# Interface mutations in an antibody Fv against a sigma factor domain protein

The target was the RNA polymerase sigma factor 70 region 4 type 2 domain-containing protein from Eubacteriales Family XIII. Incertae Sedis.

Target sequence, possibly a single domain: MIEEEKYRDYKADHERRIAKAFSELSVSQRDLLKALYEDGMSKQEYADAIGVSPSAISHRLETIRKKLKKVLR

Starting Fv, numbered sequentially along each chain: VH: QVQLVQSGAEVKKPGASVKVSCKASGYNPVLVAMNWMRQAPGQGLEWMGWIILFVESTTYADKFQGRVTFTLDTSISTAYMELSRLRSDDTAVYYCARPLTMYDSYFDYWGQGTLVTVSS VL: DVVMTQSPLSLPVTLGQPASISCRSSQSLVDSRGKTYLHWYLQKPGQSPQLLIYLASNRASGVPDRFSGSGSGTDFTLKISRVEAEDVGVYYCMQSRALPLTFGQGTKLEIK

This is the structural model for those sequences.
Amino acid sequence: MIEEEKYRDYKADHERRIAKAFSELSVSQRDLLKALYEDGMSKQEYADAIGVSPSAISHRLETIRKKLKKVLR
Amino acid sequence: QVQLVQSGAEVKKPGASVKVSCKASGYNPVLVAMNWMRQAPGQGLEWMGWIILFVESTTYADKFQGRVTFTLDTSISTAYMELSRLRSDDTAVYYCARPLTMYDSYFDYWGQGTLVTVSS
Amino acid sequence: DVVMTQSPLSLPVTLGQPASISCRSSQSLVDSRGKTYLHWYLQKPGQSPQLLIYLASNRASGVPDRFSGSGSGTDFTLKISRVEAEDVGVYYCMQSRALPLTFGQGTKLEIK
């Protein structure tokens, strides 16, 4: 066995896991994250834009969090 | 545009705990790691660990495992570092710092630092 | 842990002259993709550290081109082509290839 097979490159593995995590999100889930965390919209603003309650947005965010956490851990 | 603002200086007695806040303003991307470092007077920088935004996964340097806790309050865009069972050699300036993106591991943004003094 | 060793620890320099700071790592900082996880920070007196160079040789936004980074593997150099008064402070290298993240001891640059 060569030494490099035992050595796990933490940074490369972490980047692969991030990419995999995002690939498991739906388009609507990625759109929600972009709206809130890149575009700076509030939950209320986004909820109004798509015709749902702010509590529905919070529920969707929790679903996304569970997906990402499962893949990243 | 990104700014990290930390809570003010603290004086603590040995055995106490301290909780330092780091409020982020501006762009705050998902899955970016908020890092915590400290710098004892006249000494170099020491990495304490990180918390990954949104998912709140934590990694602690072994030296601090069991004494430090990182948390987030996403409603006010604030990260916290709590260090317990303080001793005099915990006297340091504590920094939060983060990269621009979730793919980077070097720190574009640093808080102004929080002096924690531990004395009897 | 990856040990980062800087030299010199104290660097007095005449204004307008070049300066050079060395950083060595106890392990290779190059990953299987060829990226080099070595970064440089400057901490000016009374300030937080600021990023100067990332991934060995890339200047951070707003950093003057008199600063340059080079090296590979385990040996790295930060160069200042002409030292100015605002360059005074402590320079740190940091590695981010392996956890824990580790810093060099610092190099204090002073105008003599």

All structures were computed rather than measured, so every effect on binding should be read as a prediction.

## The heavy-chain loops

The first trial changed heavy Ser57, which grazed target Lys69 from CDR-H2, to Ile. There was reason to expect stronger binding, and the mutation was kept. Ile57 rested against target Leu72, probably extending a hydrophobic contact that serine was too small and polar to make.

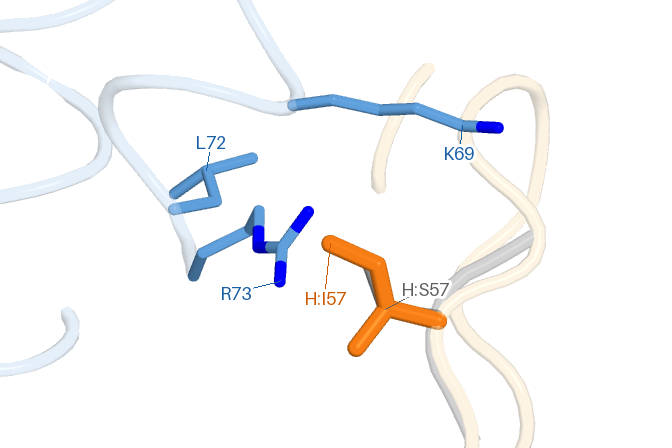
Heavy Ser57 (gray) to Ile (orange), with target Lys69, Leu72 and Arg73 in blue. In every panel, a dashed line is a polar contact in that particular model; the text counts only contacts that most of the models share.

Heavy Phe54, nestled among target Leu33, Tyr37, Leu61, Ile64, Arg65 and Leu68, was next changed to Tyr. Following this mutation, the Fv was predicted to bind more weakly, so Phe stayed. Tyrosine hydrogen-bonded to the Leu61 backbone but lost the packing with Leu61 and Ile64, suggesting that a hydroxyl fitted this largely nonpolar pocket poorly.

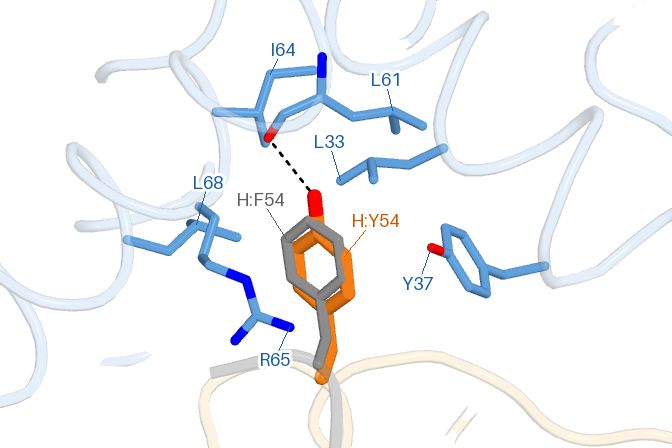
Heavy Phe54 to Tyr, with target Leu61, Ile64 and Leu68.

In CDR-H3, heavy Asp104, in marginal contact with target Lys11, was changed to Ser. The modelled variant performed like the best design so far and was not kept. Serine only brushed target Glu15, so neither residue appeared to contribute much.

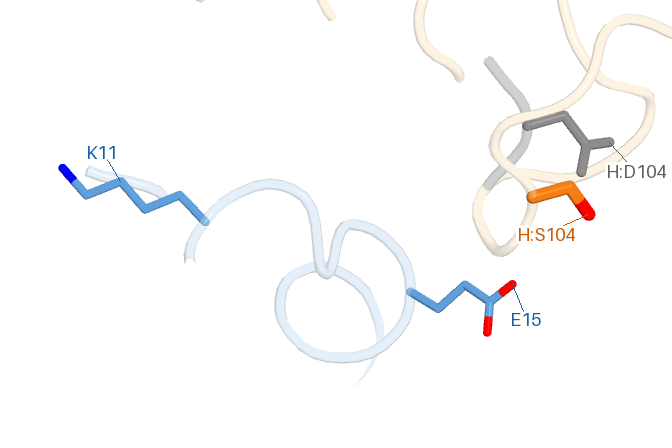
Heavy Asp104 to Ser, with target Lys11 and Glu15.

Heavy Asn28 to Thr altered a CDR-H1 residue that scarcely reached target Tyr37. The change seemed to help predicted binding and was carried forward. Threonine was equally peripheral, but the Fv shifted: heavy Ile57 gained target Lys69, while some packing against target Tyr10 and Lys11 disappeared. These contacts did not explain the gain.

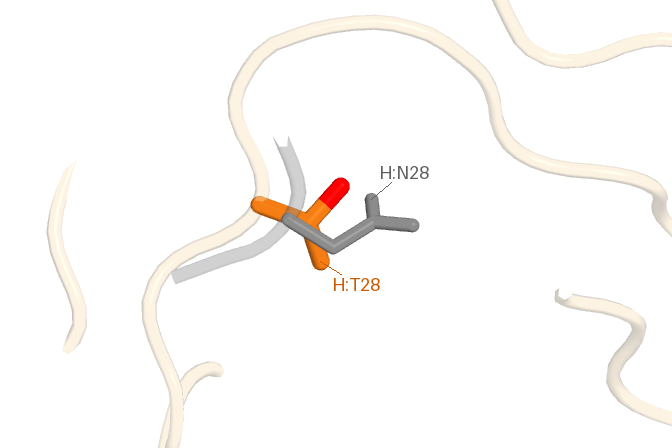
Heavy Asn28 to Thr, with no target residue near enough to draw.

One trial combined heavy Val30 to Ile with heavy Met102 to Gln. Valine lay against target Tyr37, while methionine covered target Ile18 and Phe22 and made a backbone hydrogen bond to His14. The computed outcome was a wash, and neither was kept. Ile30 added target Phe22 and Leu33, whereas Gln102 retained the packing but lost the hydrogen bond, so opposing effects may have cancelled.

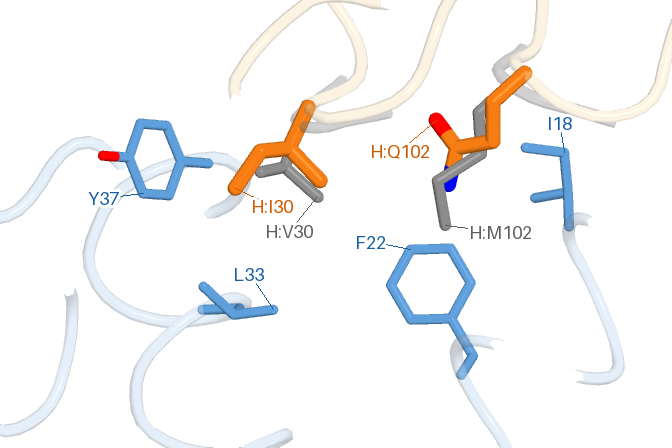
Heavy Val30 to Ile and Met102 to Gln, with target Ile18, Phe22, Leu33 and Tyr37.

## CDR-L1 and the CDR-H2 patch

Light Tyr37, which lightly touched target Glu15, was changed to Asp. The model gave reason to expect weaker binding, and the variant was set aside. Aspartate met target Lys11 without forming a salt bridge, and light Lys35 lost its bridge to Glu15. The new charge may have disturbed one ion pair without supplying another.

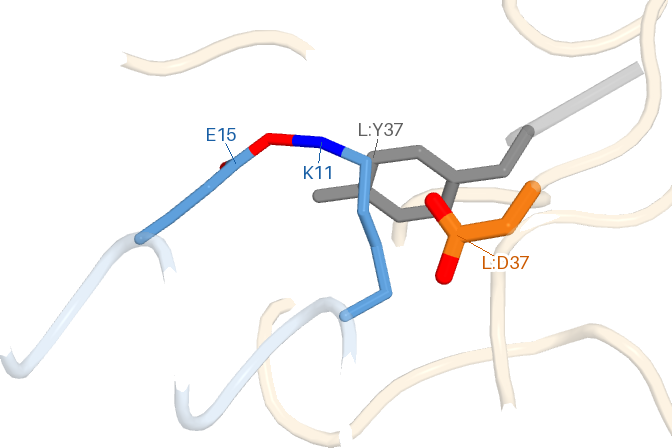
Light Tyr37 to Asp, with target Lys11 and Glu15.

Heavy Val55, seated against target Leu68, Lys69 and Leu72, was changed to Leu. Afterwards the Fv was predicted to bind far more weakly, and Val was retained. Leucine additionally reached target Arg65, but heavy Leu31 lost contact with Leu72. The longer side chain possibly crowded a closely fitted patch.

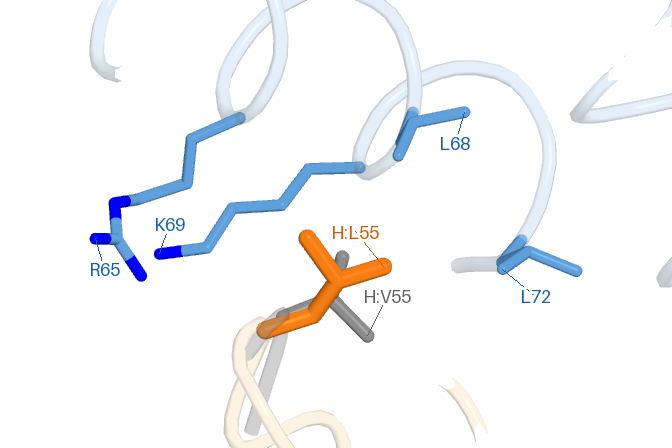
Heavy Val55 to Leu, with target Arg65, Leu68, Lys69 and Leu72.

Heavy Phe54 to Gln was then paired with heavy Val55 to Leu, replacing residues that together contacted target Tyr37 and the helical face from Leu61 to Leu72. In the prediction, this variant greatly underperformed the best design so far and was dropped. It could not be placed reliably on the target. Losing the aromatic ring plausibly mattered, although Leu55 alone had already incurred a large penalty.

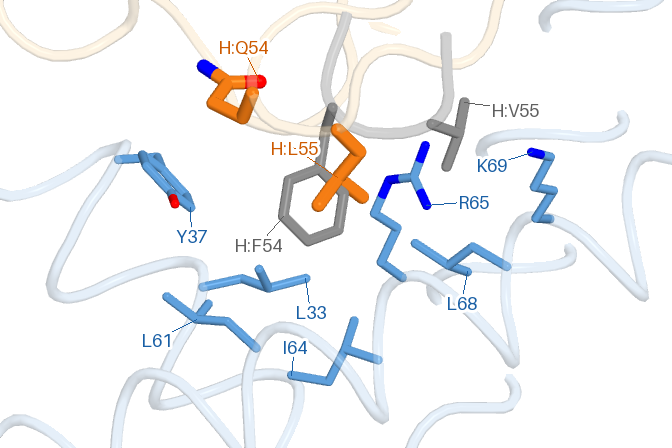
Heavy Phe54 to Gln and Val55 to Leu, with target Leu61, Ile64, Leu68 and Lys69.

Another pairing changed heavy Val55 to Asn and heavy Tyr103 to Arg. Valine contacted target Leu68, Lys69 and Leu72, and tyrosine lay along target Glu15, Ile18 and Ala19. The pair seemed to hurt predicted binding severely and was rejected. No dependable binding geometry emerged. More polar residues may have undermined both patches, but their effects could not be separated.

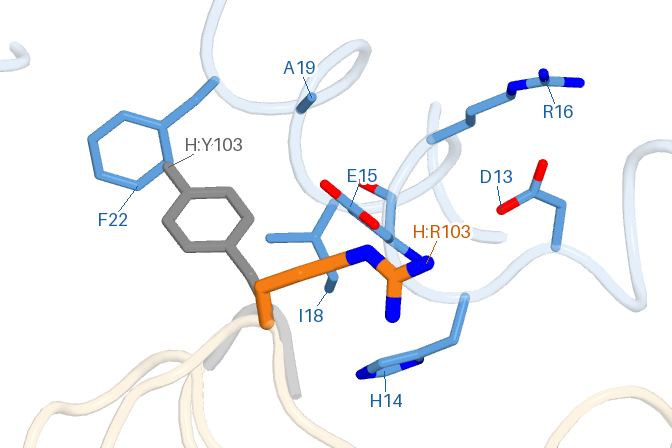
Heavy Tyr103 to Arg, superimposed on the earlier design's pose, with target Glu15, Ile18 and Ala19.

Heavy Glu56, which had no consistent target contact, was shortened to Asp. Against the best design so far, the predicted result was neither gain nor loss, and Glu stayed. Aspartate formed a salt bridge with target Arg65, perhaps worth little because water competes for charges at an interface's edge.

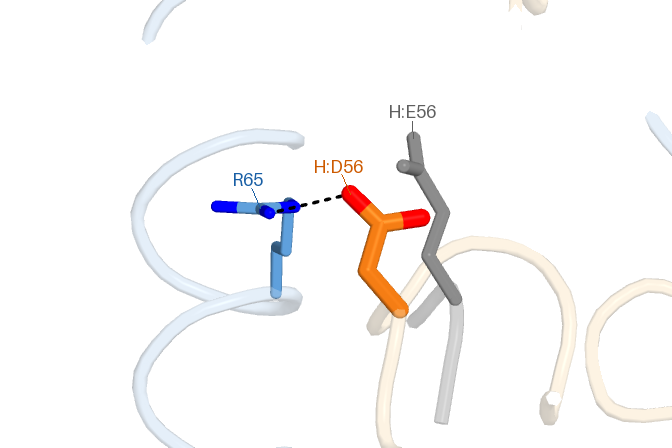
Heavy Glu56 to Asp, with target Arg65.

## The rim of the interface

Heavy Thr28 to Leu was tested with light Ser32 to Pro. Threonine skimmed target Tyr37, and serine hydrogen-bonded to target Arg16. Binding was expected to weaken, so neither was adopted. Leu28 remained peripheral, Pro32 only grazed target Asp9, and the Fv moved, separating heavy Tyr103 from target Glu15. The lost hydrogen bond or proline's rigidity may have contributed, but neither mutation was tested alone.

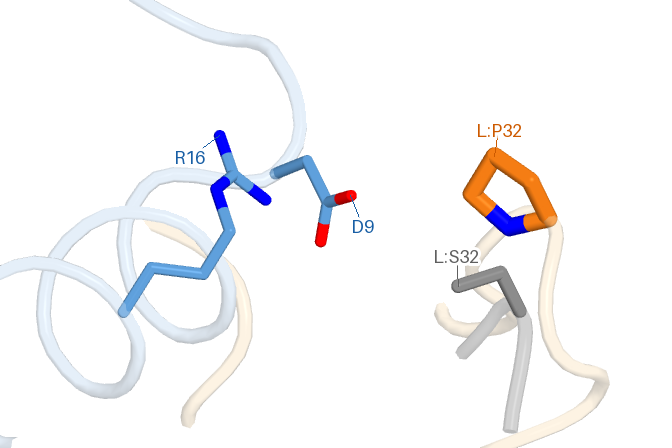
Light Ser32 to Pro, with target Asp9 and Arg16.

Heavy Ile57, now lying across target Lys69 and Leu72, was changed to Phe. With this mutation the modelled Fv bound more weakly, and Ile remained. The ring touched the same two residues, leaving the loss unexplained by contacts, though a branched aliphatic shape may fit better.

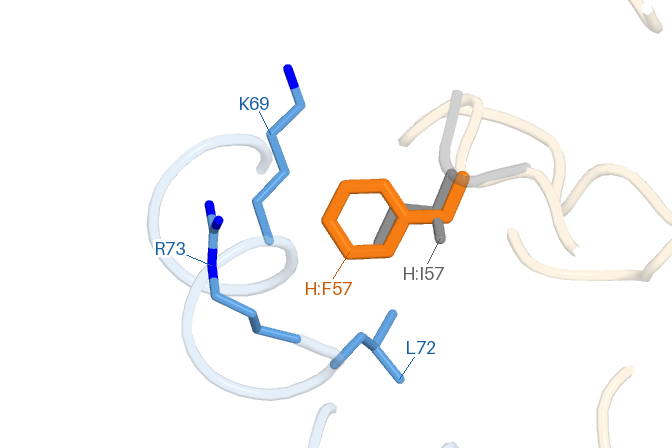
Heavy Ile57 to Phe, with target Lys69, Leu72 and Arg73.

## Around target Lys11

Heavy Ser105 to Phe was combined with light Tyr37 to Asp. Serine had no stable target contact, and tyrosine just reached target Glu15. The Fv bearing both was predicted to outperform the best design so far, and both were carried forward. As the Fv repositioned, Phe105 settled against target Tyr10, Lys11 and His14, and heavy Trp50 regained Tyr10. Light Asp37 and Asp31 both formed salt bridges with Lys11, although light Lys35 lost its bridge to Glu15 and some packing on target Ile18 and Phe22 disappeared. Because Asp37 alone had been unfavorable, the ring may have either outweighed its cost or positioned it to pair with the lysine. Phe105 was not tested separately.

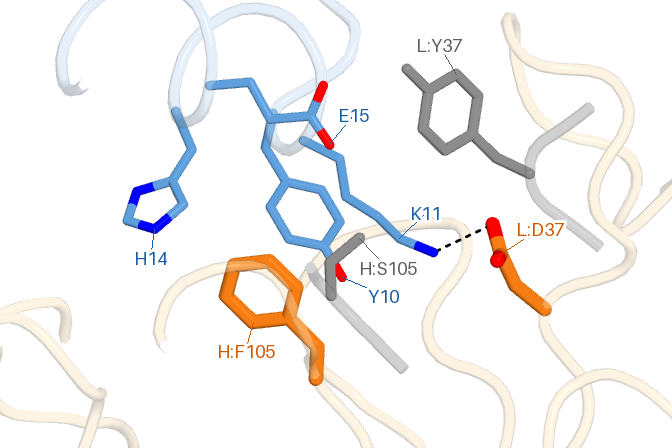
Heavy Ser105 to Phe and light Tyr37 to Asp, with target Tyr10, Lys11, His14 and Glu15.

Light Ser96, hydrogen-bonded from CDR-L3 to target Tyr10 and Lys11, was changed to Asp. This seemed to do little to predicted binding, and Ser stayed. Aspartate preserved the backbone hydrogen bonds and added a salt bridge to Lys11, which already had two acidic partners and probably gained little from a third.

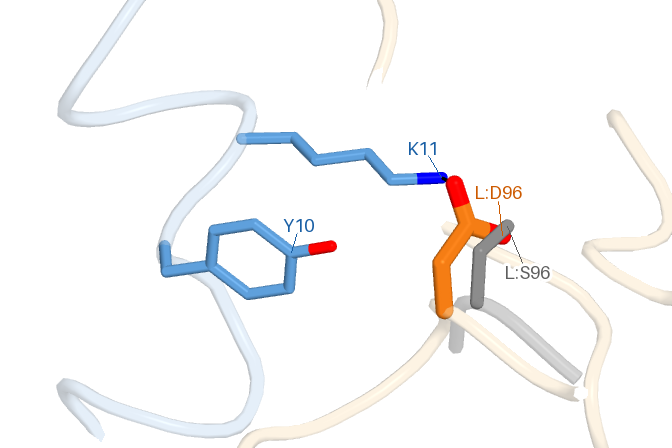
Light Ser96 to Asp, with target Tyr10 and Lys11.

## The target's hydrophobic surface

Heavy Met102, which touched target Ile18 and made a backbone hydrogen bond to His14, was changed to Tyr. The computed outcome was a loss, and Met was retained. Tyrosine also reached target Phe22, but backbone hydrogen bonds from heavy Val55 to target Lys69 and from light Ser96 to target Lys11 disappeared. Accommodating the rigid ring may have strained the fit elsewhere.

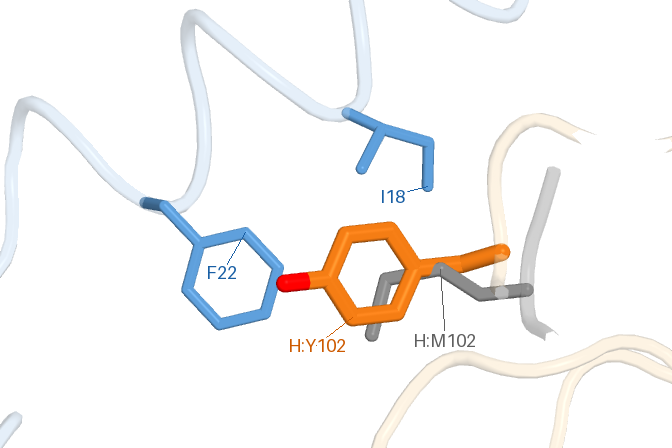
Heavy Met102 to Tyr, with target Ile18 and Phe22.

Heavy Phe54 to Trp enlarged the ring held among target Tyr37, Leu61, Ile64, Arg65 and Leu68. There was reason to expect weaker binding, so Phe remained. Tryptophan exchanged target Tyr37 for Leu33, while heavy Val55 lost its hydrogen bond to target Lys69 and heavy Ile57 lost its packing there. The extra bulk probably displaced these neighbors.

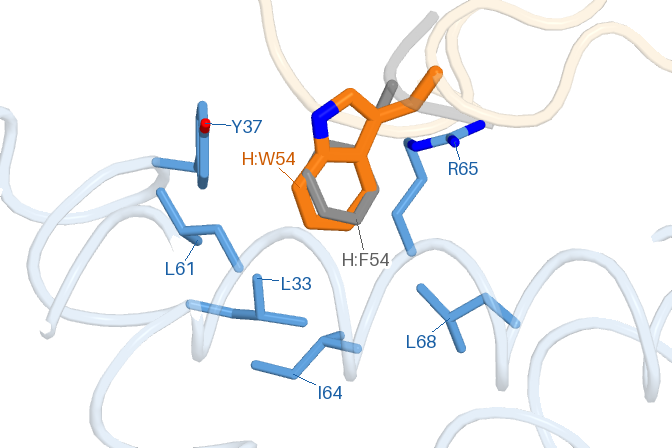
Heavy Phe54 to Trp, with target Leu33, Tyr37, Leu61 and Leu68.

## The interface as a whole

The best design overall carried heavy Asn28 to Thr, Ser57 to Ile and Ser105 to Phe, together with light Tyr37 to Asp. Its interface was modelled with confidence, and its predicted binding was far better than that of the starting Fv.

Final sequence: VH: QVQLVQSGAEVKKPGASVKVSCKASGYTPVLVAMNWMRQAPGQGLEWMGWIILFVEITTYADKFQGRVTFTLDTSISTAYMELSRLRSDDTAVYYCARPLTMYDFYFDYWGQGTLVTVSS VL: DVVMTQSPLSLPVTLGQPASISCRSSQSLVDSRGKTDLHWYLQKPGQSPQLLIYLASNRASGVPDRFSGSGSGTDFTLKISRVEAEDVGVYYCMQSRALPLTFGQGTKLEIK

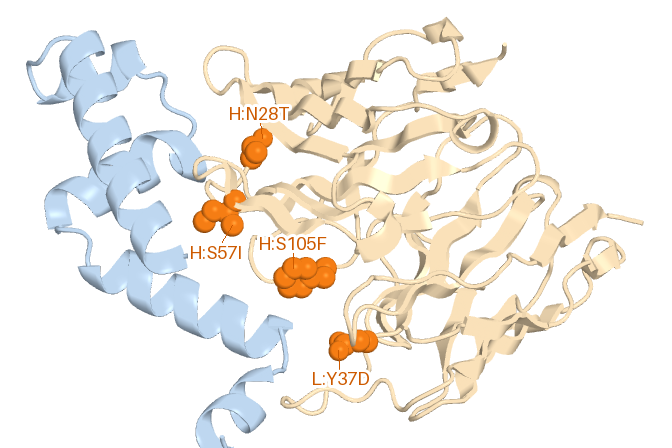
The final complex, with the target pale blue, the Fv pale orange and the mutated side chains as orange spheres.

The predictions favored closely fitted hydrophobic residues in CDR-H2: Phe at heavy 54 for the pocket around target Leu61 and Ile64, compact Val at heavy 55, and Ile at heavy 57 against target Lys69 and Leu72. Heavy Met102 and Tyr103 covered target Ile18, and Thr was preferred to Asn at heavy 28 for unclear reasons. Around target Lys11, the models favored aromatic heavy Phe105 together with acidic light Asp37, supported by light Asp31 and Ser96.

They disfavored bulkier replacements at heavy 54, 55, 57 and 102, the combinations that put polar residues at heavy 54 or 55, and light Asp37 without heavy Phe105. Further salt bridges from heavy 56 or light 96 brought no predicted benefit.